Substitutions in a nanobody designed against RsmD

The target was the 16S rRNA (guanine(966)-N(2))-methyltransferase RsmD from a Chloroflexota bacterium.

Target sequence: MGTPRANARTPARIPRVRVIAGSAKGRTLDAPRDGATRPATDRIRESLFAILEPVLGDARVLDLFAGAGTLGIEALSRGAASVTFVERSAEALKALRKNIATTHFDDRAEVVSANVLGFLEQIAGSYDVVFCDPPFADTAMLEATLAHPRLAAALAPEAYVVARVLRKHQPRVPAGARVLRVKQIGEESLLFLRYDADGGGG

Starting nanobody, numbered sequentially along the chain: QVQLQESGGGLVQAGGSLRLSCVASGRGASLSLVVWFRQAPGKERKFVAAINDRNTVYAESVKGRFTISRDNAKNTVHLQMNSLKPEDTAVYYCHSLSSETGEEYWGKGTQVTVSS

Folding the sequences together gives this model.
């Protein structure tokens, strides 16, 4: 017995995202076809990267909830040495891989198809900038990620961990991480966190 | 001072169930974020499940078998573990983050042993 055929309908369109600055400035990035991701707007990315500018050159970047890669790709365009993108959604991964190819960042991008908490259990390396941009509904995932002992252990000295959240839904952070800056943009906030080098163990 | 106490561990045959509890006590005790980790002998501590005031998240290896829930009246979080497998054998730790200070608290752990 077959299931009813799905109704044909026009997928919701999300606004196109363009690389704002750097070596890939002006390139258009595809969105996942299912519409499940919510990319940061131009305003948010401009504010984020203005703040990160002093630390982004040659940075090793981790994009934990990468989606179509809009944050990590902007970082590469602006001079990051490498980005590791972590994403589990097949539609998001498809867009992400295409976007890496069209911006010509294949040699500085690593794509990991995984759930973030599973990735963190086996994380290797040392990162200067980490993006934590989960779907806004996944607040337990964000908080568990920020408190994960292996995240803290993978941070370079002076690393920034940046979370994008709804202004009304600020995450709780461990005492070994302090909020250096909160940038509010409309109904969203960017939280810039610094983890203690000696107090990050768990 | 906040203290976390796990209970409900024990020996169970594969396919069985156990219900773990994590009770917070002491001045300022709060279970705003509670995370269960587990550690098998000689292995690293691994994430199992988490709950905050809005939602839950589970490790892939336990989805559909384990359920985390909270009882705010008793300041307690439960981990219902069904369809247990030998690979679930571990010491299970409750971990909480204080909503006021960000201080982290760990319980002493409760042993779960699943025999085949």
């Amino acid at each position: 017995m077959g299931t009813p055929r799905a109704n044909a309908r026009t997928p919701a369109r999300i606004p196109r995202v363009r690389v704002i600055a750097g070596s890939a400035k002006g390139r258009t990035l595809d969105a996942p076809r299912d519409g499940a991701t919510r990319p940061a707007t131009d305003r948010i990315r401009e504010s984020l990267f203005a703040i990160l500018e002093p630390v982004l050159g040659d940075a090793r970047v981790l994009d934990l909830f990468a989606g179509a890669g809009t944050l990590g790709i902007e970082a590469l365009s602006r001079g990051a040495a490498s980005v590791t993108f972590v994403e589990r959604s097949a539609e998001a991964l498809k867009a992400l891989r295409k976007n890496i190819a069209t911006t010509h960042f294949d040699d500085r991008a690593e794509v990991v198809s995984a759930n973030v908490l599973g990735f963190l259990e086996q994380i290797a390396g040392s990162y200067d900038v980490v993006f934590c941009d989960p779907p806004f509904a996944d607040t337990a995932m964000l908080e568990a990620t920020l408190a994960h002992p292996r995240l803290a252990a993978a941070l370079a000295p002076e690393a920034y961990v940046v979370a994008r959240v709804l202004r009304k839904h600020q995450p709780r952070v461990p005492a070994g991480a302090r909020v250096l800056r909160v940038k509010q943009i409309g109904e969203e906030s960017l939280l810039f966190l610094r983890y203690d080098a000696d107090g990050g163990g768990g | 001072q906040v203290q976390l106490q796990e209970s409900g561990g024990g020996l169970v045959q594969a396919g069985g169930s156990l219900r773990l509890s994590c009770v917070a006590s002491g001045r300022g005790a709060s279970l705003s974020l509670v995370v269960w980790f587990r550690q098998a002998p000689g292995k690293e501590r691994k994430f199992v499940a988490a709950i905050n005031d809005r939602n839950t998240v589970y490790a892939e290896s336990v989805k559909g078998r384990f359920t985390i829930s909270r009882d705010n009246a008793k300041n307690t979080v439960h981990l219902q573990m069904n369809s247990l497998k030998p690979e679930d054998t571990a010491v299970y730790y409750c971990h909480s983050l204080s909503s006021e200070t960000g201080e982290e608290y760990w319980g002493k752990g409760t042993q779960v042993t699943v025999s085949s």

All structures and effects on binding described here were predicted by computation, and none was measured in the laboratory.

Step 1. L33->A sent computed binding sharply down. In the starting design, this CDR1 leucine packed against E143, in a helix of the target. With alanine, the nanobody could no longer be placed on the target with confidence. Alanine lacks most of leucine's nonpolar surface, so the loss of that packing was a plausible cause. The starting design remained the parent.

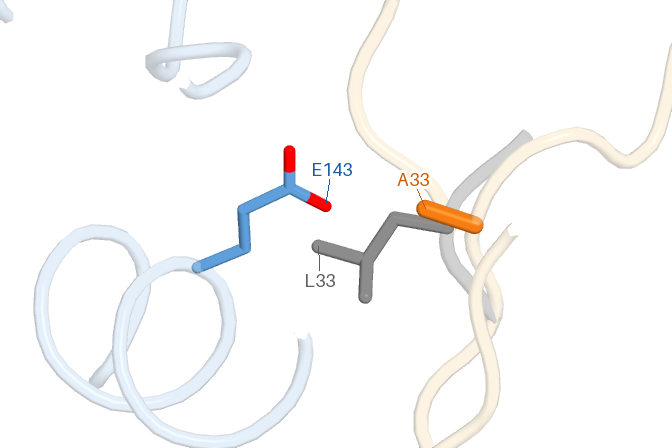
L33->A near target E143, with the variant laid onto the parent's pose, the old side chain in gray, the new one in orange and the target in blue. Throughout, dashed lines are the polar contacts of just the one model drawn; the text follows the consensus of the predictions, so the two can differ.

Step 2. With N55->S in CDR2, computed binding went up. The asparagine had hydrogen bonded to target T139 and to the backbone of A137 and A140, while packing against D138 and A140. Serine kept the bonds to T139 and the A140 backbone, gave up the contacts with A137 and D138, and added a bond to the T139 backbone. A short hydroxyl side chain apparently fitted the backbone at the start of this target helix better than the longer amide. The variant became the parent.

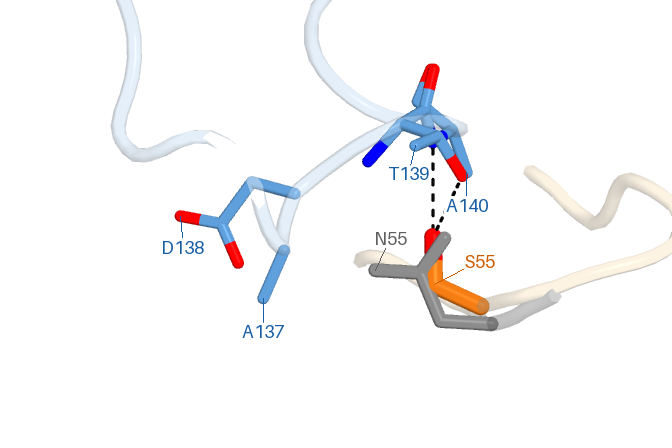
N55->S beside target A137, D138, T139 and A140.

Step 3. Computed binding went down with N52->D. In the parent, this CDR2 asparagine hydrogen bonded to target T139, its backbone and E143, and rested against A140. The variant adopted a different pose, in which the aspartate only grazed target R88. Aspartate has nearly the same shape as asparagine but cannot donate hydrogen bonds in its charged form, and it would probably be repelled by E143 in the original pose. The substitution was discarded.

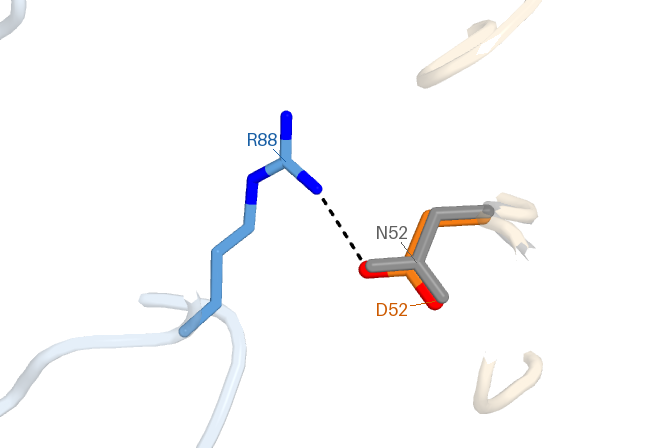
N52->D with target R88, showing the parent laid onto the variant's pose.

Step 4. S32->G in CDR1 made computed binding go up. The serine had packed against R172, in a target loop, whereas glycine made only marginal contact with it. This reduced contact did not by itself explain the gain. Removing the side chain may have left more room for the arginine or allowed CDR1 a more favorable backbone conformation. G32 was carried forward alongside S55.

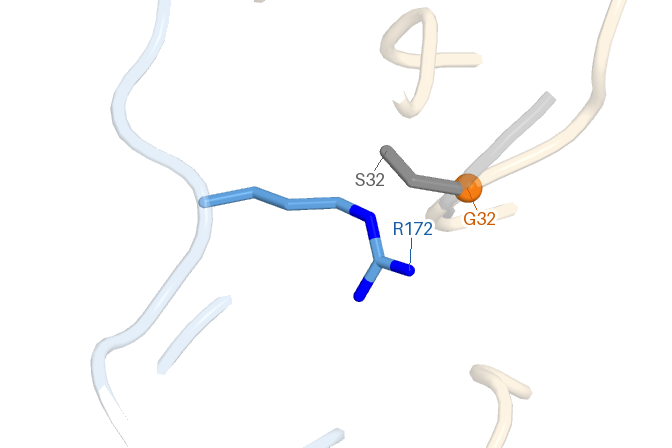
S32->G next to target R172.

Step 5. After L33->K, computed binding went far down. The leucine's packing against target E143 was given up, and no reliable complex emerged. Although lysine could in principle pair with that glutamate, the result suggested that the site favored leucine's nonpolar bulk over a long, flexible chain with a charged tip. The parent kept L33.

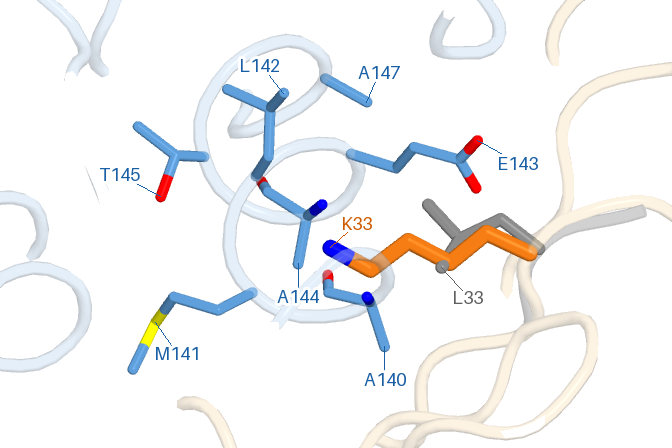
L33->K on the parent's pose, with target residues A140 through T145 and A147.

Step 6. The combination R54->E/L97->R/S99->K/G102->L drove computed binding steeply down. In the parent, R54 of CDR2 packed against target T139 and H169 and hydrogen bonded to the latter. In CDR3, L97 lay against target A147, R172 and P174, S99 brushed R172, and G102 formed a backbone-to-backbone hydrogen bond with A175. The variant had no dependable pose. Reversing the charge at position 54 or adding two positive charges near target R172 could have been responsible, as could the extra bulk at position 102, but the effects could not be separated. None of the four was retained.

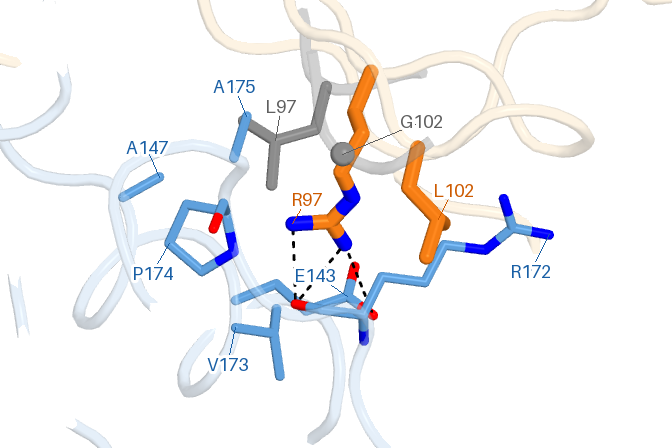
L97->R and G102->L with target E143, A147 and R172 through A175.

Step 7. N52->F took computed binding down by a large margin. The parent's asparagine both packed against target T139, A140 and E143 and hydrogen bonded to T139 and E143. With phenylalanine, the binding mode became uncertain. An aromatic ring can replace none of those hydrogen bonds and was probably too large for the space beside the helix. The parent was unchanged.

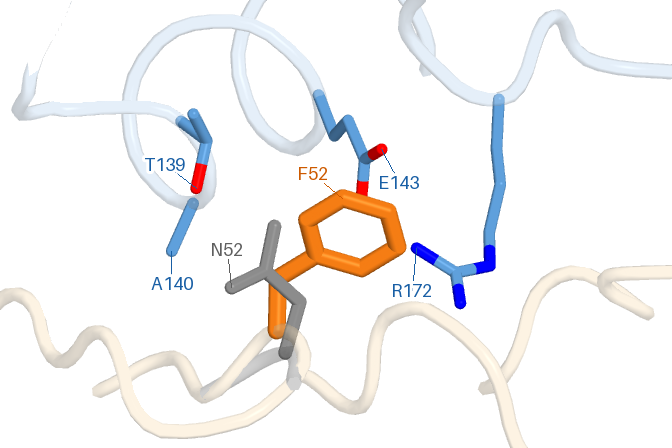
N52->F laid onto the parent's pose, near target T139, A140, E143 and R172.

Step 8. For L33->I, computed binding went down markedly. Isoleucine still packed against target E143, as leucine had, and also against A140, so the contacts did not account for the loss. Isoleucine branches closer to the backbone, which may have disturbed the fit against the helix or the conformation of CDR1. Together with the alanine and lysine variants, this suggested that leucine's particular shape mattered, beyond its size and hydrophobicity. Leucine was kept.

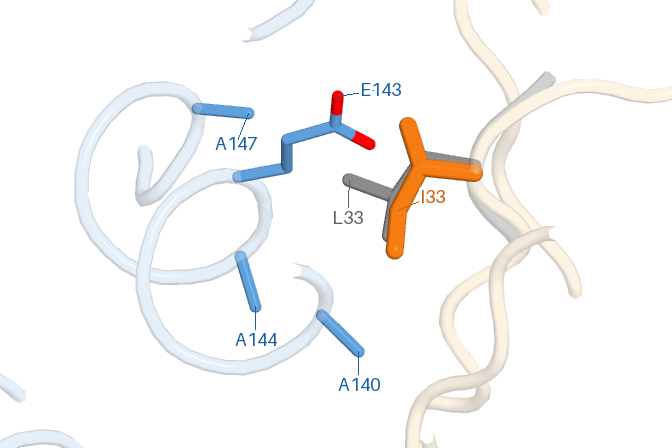
L33->I facing target A140, E143, A144 and A147.

Step 9. Computed binding went down when I51->T was introduced into CDR2. Both residues made only glancing contact with target A140, leaving no obvious explanation at the interface. This position usually points into the core of a nanobody, so the smaller, more polar threonine may have given less support to the loop bearing N52 and S55. The substitution was not adopted.

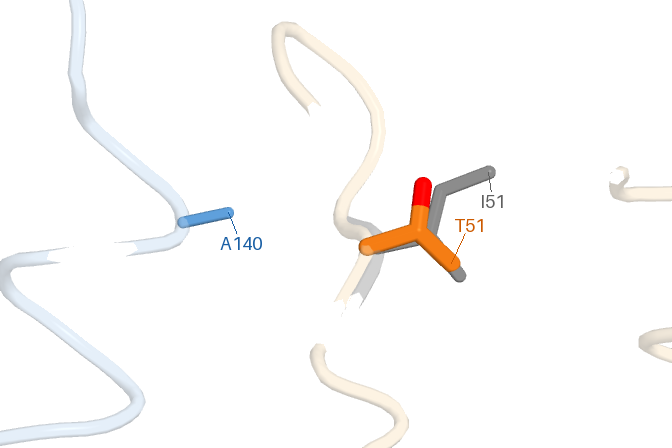
I51->T near target A140.

Step 10. S55->L brought computed binding a long way down. Serine had hydrogen bonded to target T139 and to the backbone of T139 and A140, whereas the leucine variant could not be docked convincingly. Leucine is close to the original asparagine in size but has no polar side-chain group. The three residues tried therefore suggested that hydrogen bonding was the main requirement here, with small size an added advantage. S55 stayed in the parent.

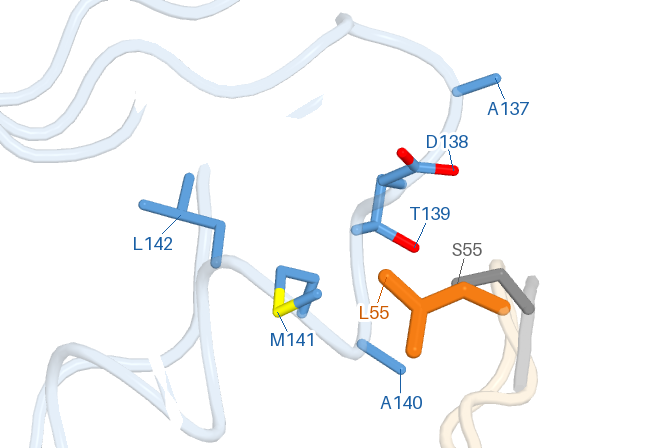
S55->L on the parent's pose, alongside target A137 through L142.

Step 11. With A50->N, computed binding went down heavily. The alanine, at the start of CDR2, lay just within reach of target A140 and A144, and the variant gave no trustworthy pose. Those two alanines offer a flat, nonpolar surface, where a larger amide would probably be crowded and short of hydrogen-bonding partners. A light contact thus did not necessarily mean spare room. The parent retained A50.

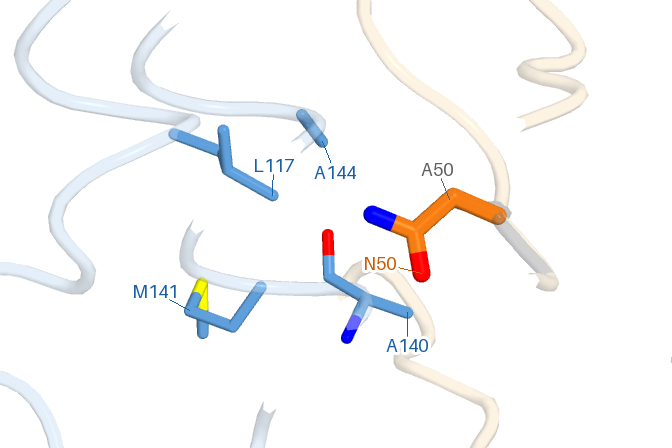
A50->N laid onto the parent's pose, with target L117, A140, M141 and A144.

Step 12. N52->D, this time in the parent containing G32, sent computed binding far down. The asparagine again held target T139 and E143 through hydrogen bonds and packed against both and A140. Whereas the aspartate variant of step 3 had found another pose, this one settled on none with confidence. Both results were consistent with a penalty for losing a hydrogen-bond donor and placing a negative charge beside E143. Aspartate was again rejected.

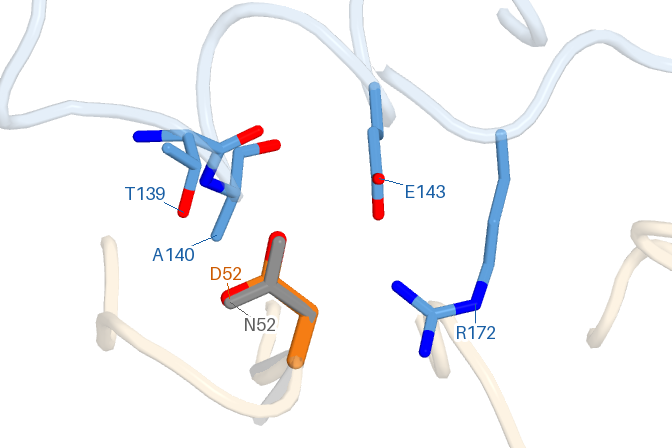
N52->D on the parent's pose, beside target T139, A140, E143 and R172.

Step 13. Computed binding went steeply down with N52->I. The hydrogen bonds from the nanobody's N52 to target T139 and E143 were no longer possible, and the predicted placement was unreliable. Isoleucine is much smaller than phenylalanine, so excess bulk alone was unlikely to explain the losses at this position. All three replacements lacked the amide's ability to both donate and accept hydrogen bonds. N52 was preserved.

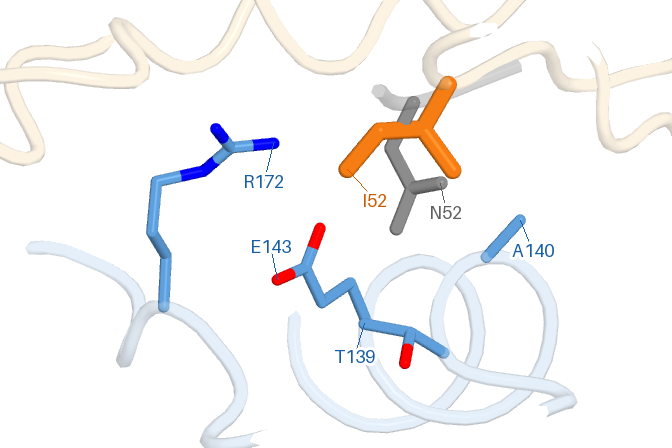
N52->I with target T139, A140, E143 and R172.

Step 14. E104->Q in CDR3 made computed binding go up. The glutamate had made only slight contact with target P174, and glutamine lightly touched both P174 and A147. So small a change in contacts did little to explain the gain. A neutral amide may have been easier than a carboxylate to shield from water beside these nonpolar residues. The variant became the new parent.

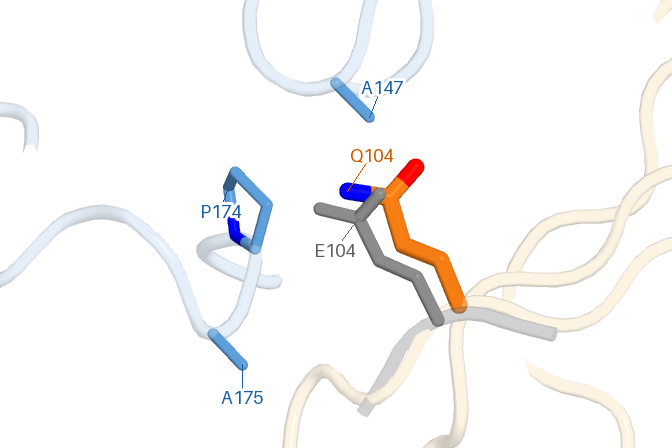
E104->Q near target A147, P174 and A175.

Step 15. With S98->I/S99->R/E100->A/G102->N, all in CDR3, computed binding went up. Both serines had only skimmed target R172. I98 made no persistent target contact, nor did position 100 before or after substitution. R99 packed against R172 and hydrogen bonded to it through the backbone, despite the proximity of their like charges. N102 preserved glycine's backbone bond to target A175, added hydrogen bonds to R172 and the V173 backbone, and packed against V173 and P174. Elsewhere in the nanobody, L97 gained packing on target A147 and lost it on R172, while L33 lost packing on A140 and A144. The closer engagement of the target loop offered a plausible explanation, although no single substitution could be credited. All four were carried forward.

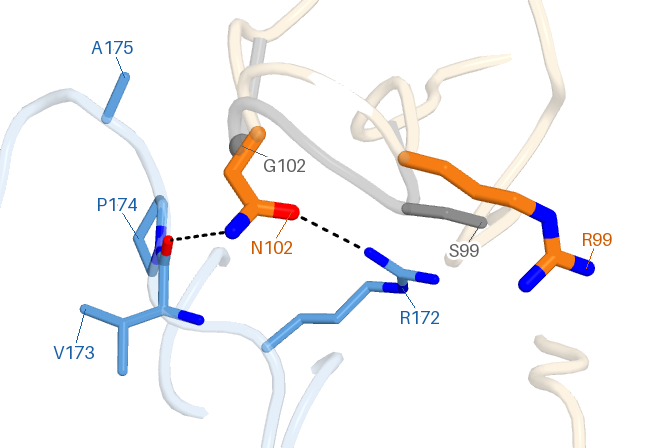
G102->N and S99->R against target R172, V173, P174 and A175.

Step 16. V57->I/L97->R/R99->K/N102->K pushed computed binding sharply down. The parent's V57, in CDR2, sat against the nonpolar target residues L117, A140 and M141, and its L97 against A147 and P174. R99 and N102 supplied the hydrogen bonds to the target's R172–A175 loop. No credible pose remained after the substitutions. Crowding at position 57, loss of the amide at 102 and added positive charge near target R172 were all possible causes. R97 and K99 had also appeared in step 6, but neither was tested alone. The parent was retained.

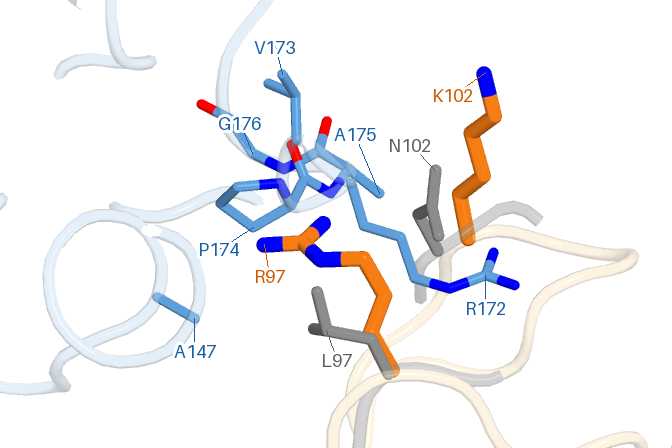
N102->K and L97->R laid onto the parent's pose, with target A147 and R172 through G176.

The best design was that of step 15, which carried S32->G/N55->S/S98->I/S99->R/E100->A/G102->N/E104->Q. Its computed binding was far above that of the starting nanobody, and its interface was predicted with confidence.

Final sequence: QVQLQESGGGLVQAGGSLRLSCVASGRGASLGLVVWFRQAPGKERKFVAAINDRSTVYAESVKGRFTISRDNAKNTVHLQMNSLKPEDTAVYYCHSLIRATNEQYWGKGTQVTVSS

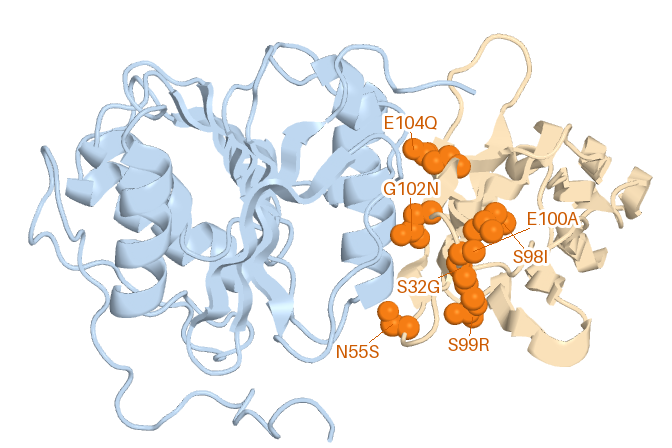
The whole final complex, with the target in pale blue, the nanobody in pale orange and the side chains that differ from the start as orange spheres.

Overall, the predictions favored a precise fit to the target helix bearing T139, A140 and E143. On the nanobody, this meant an asparagine at 52, a small hydrogen-bonding serine at 55 and leucine at 33, supported by alanine at 50 and isoleucine at 51. Near the target's R172–A175 loop, they favored glycine at 32, neutral glutamine at 104 and, as a group, the CDR3 substitutions that included R99 and N102.

Other contacts in the final model were not tested individually. Nanobody V57 and L97 covered nonpolar patches, and R54 engaged target T139 and H169. In the framework, F47 packed against target L117, K46 against E121, and F37 and W106 against P149, while E44 and E60 formed salt bridges with target R150 and R88, respectively.

The predictions disfavored acidic or hydrophobic residues at nanobody position 52, nonpolar bulk at 55, larger or more polar replacements of the kind tried at 50 and 51, and every alternative tried at 33, even isoleucine. They also disfavored both combinations that put arginine at 97 and lysine at 99.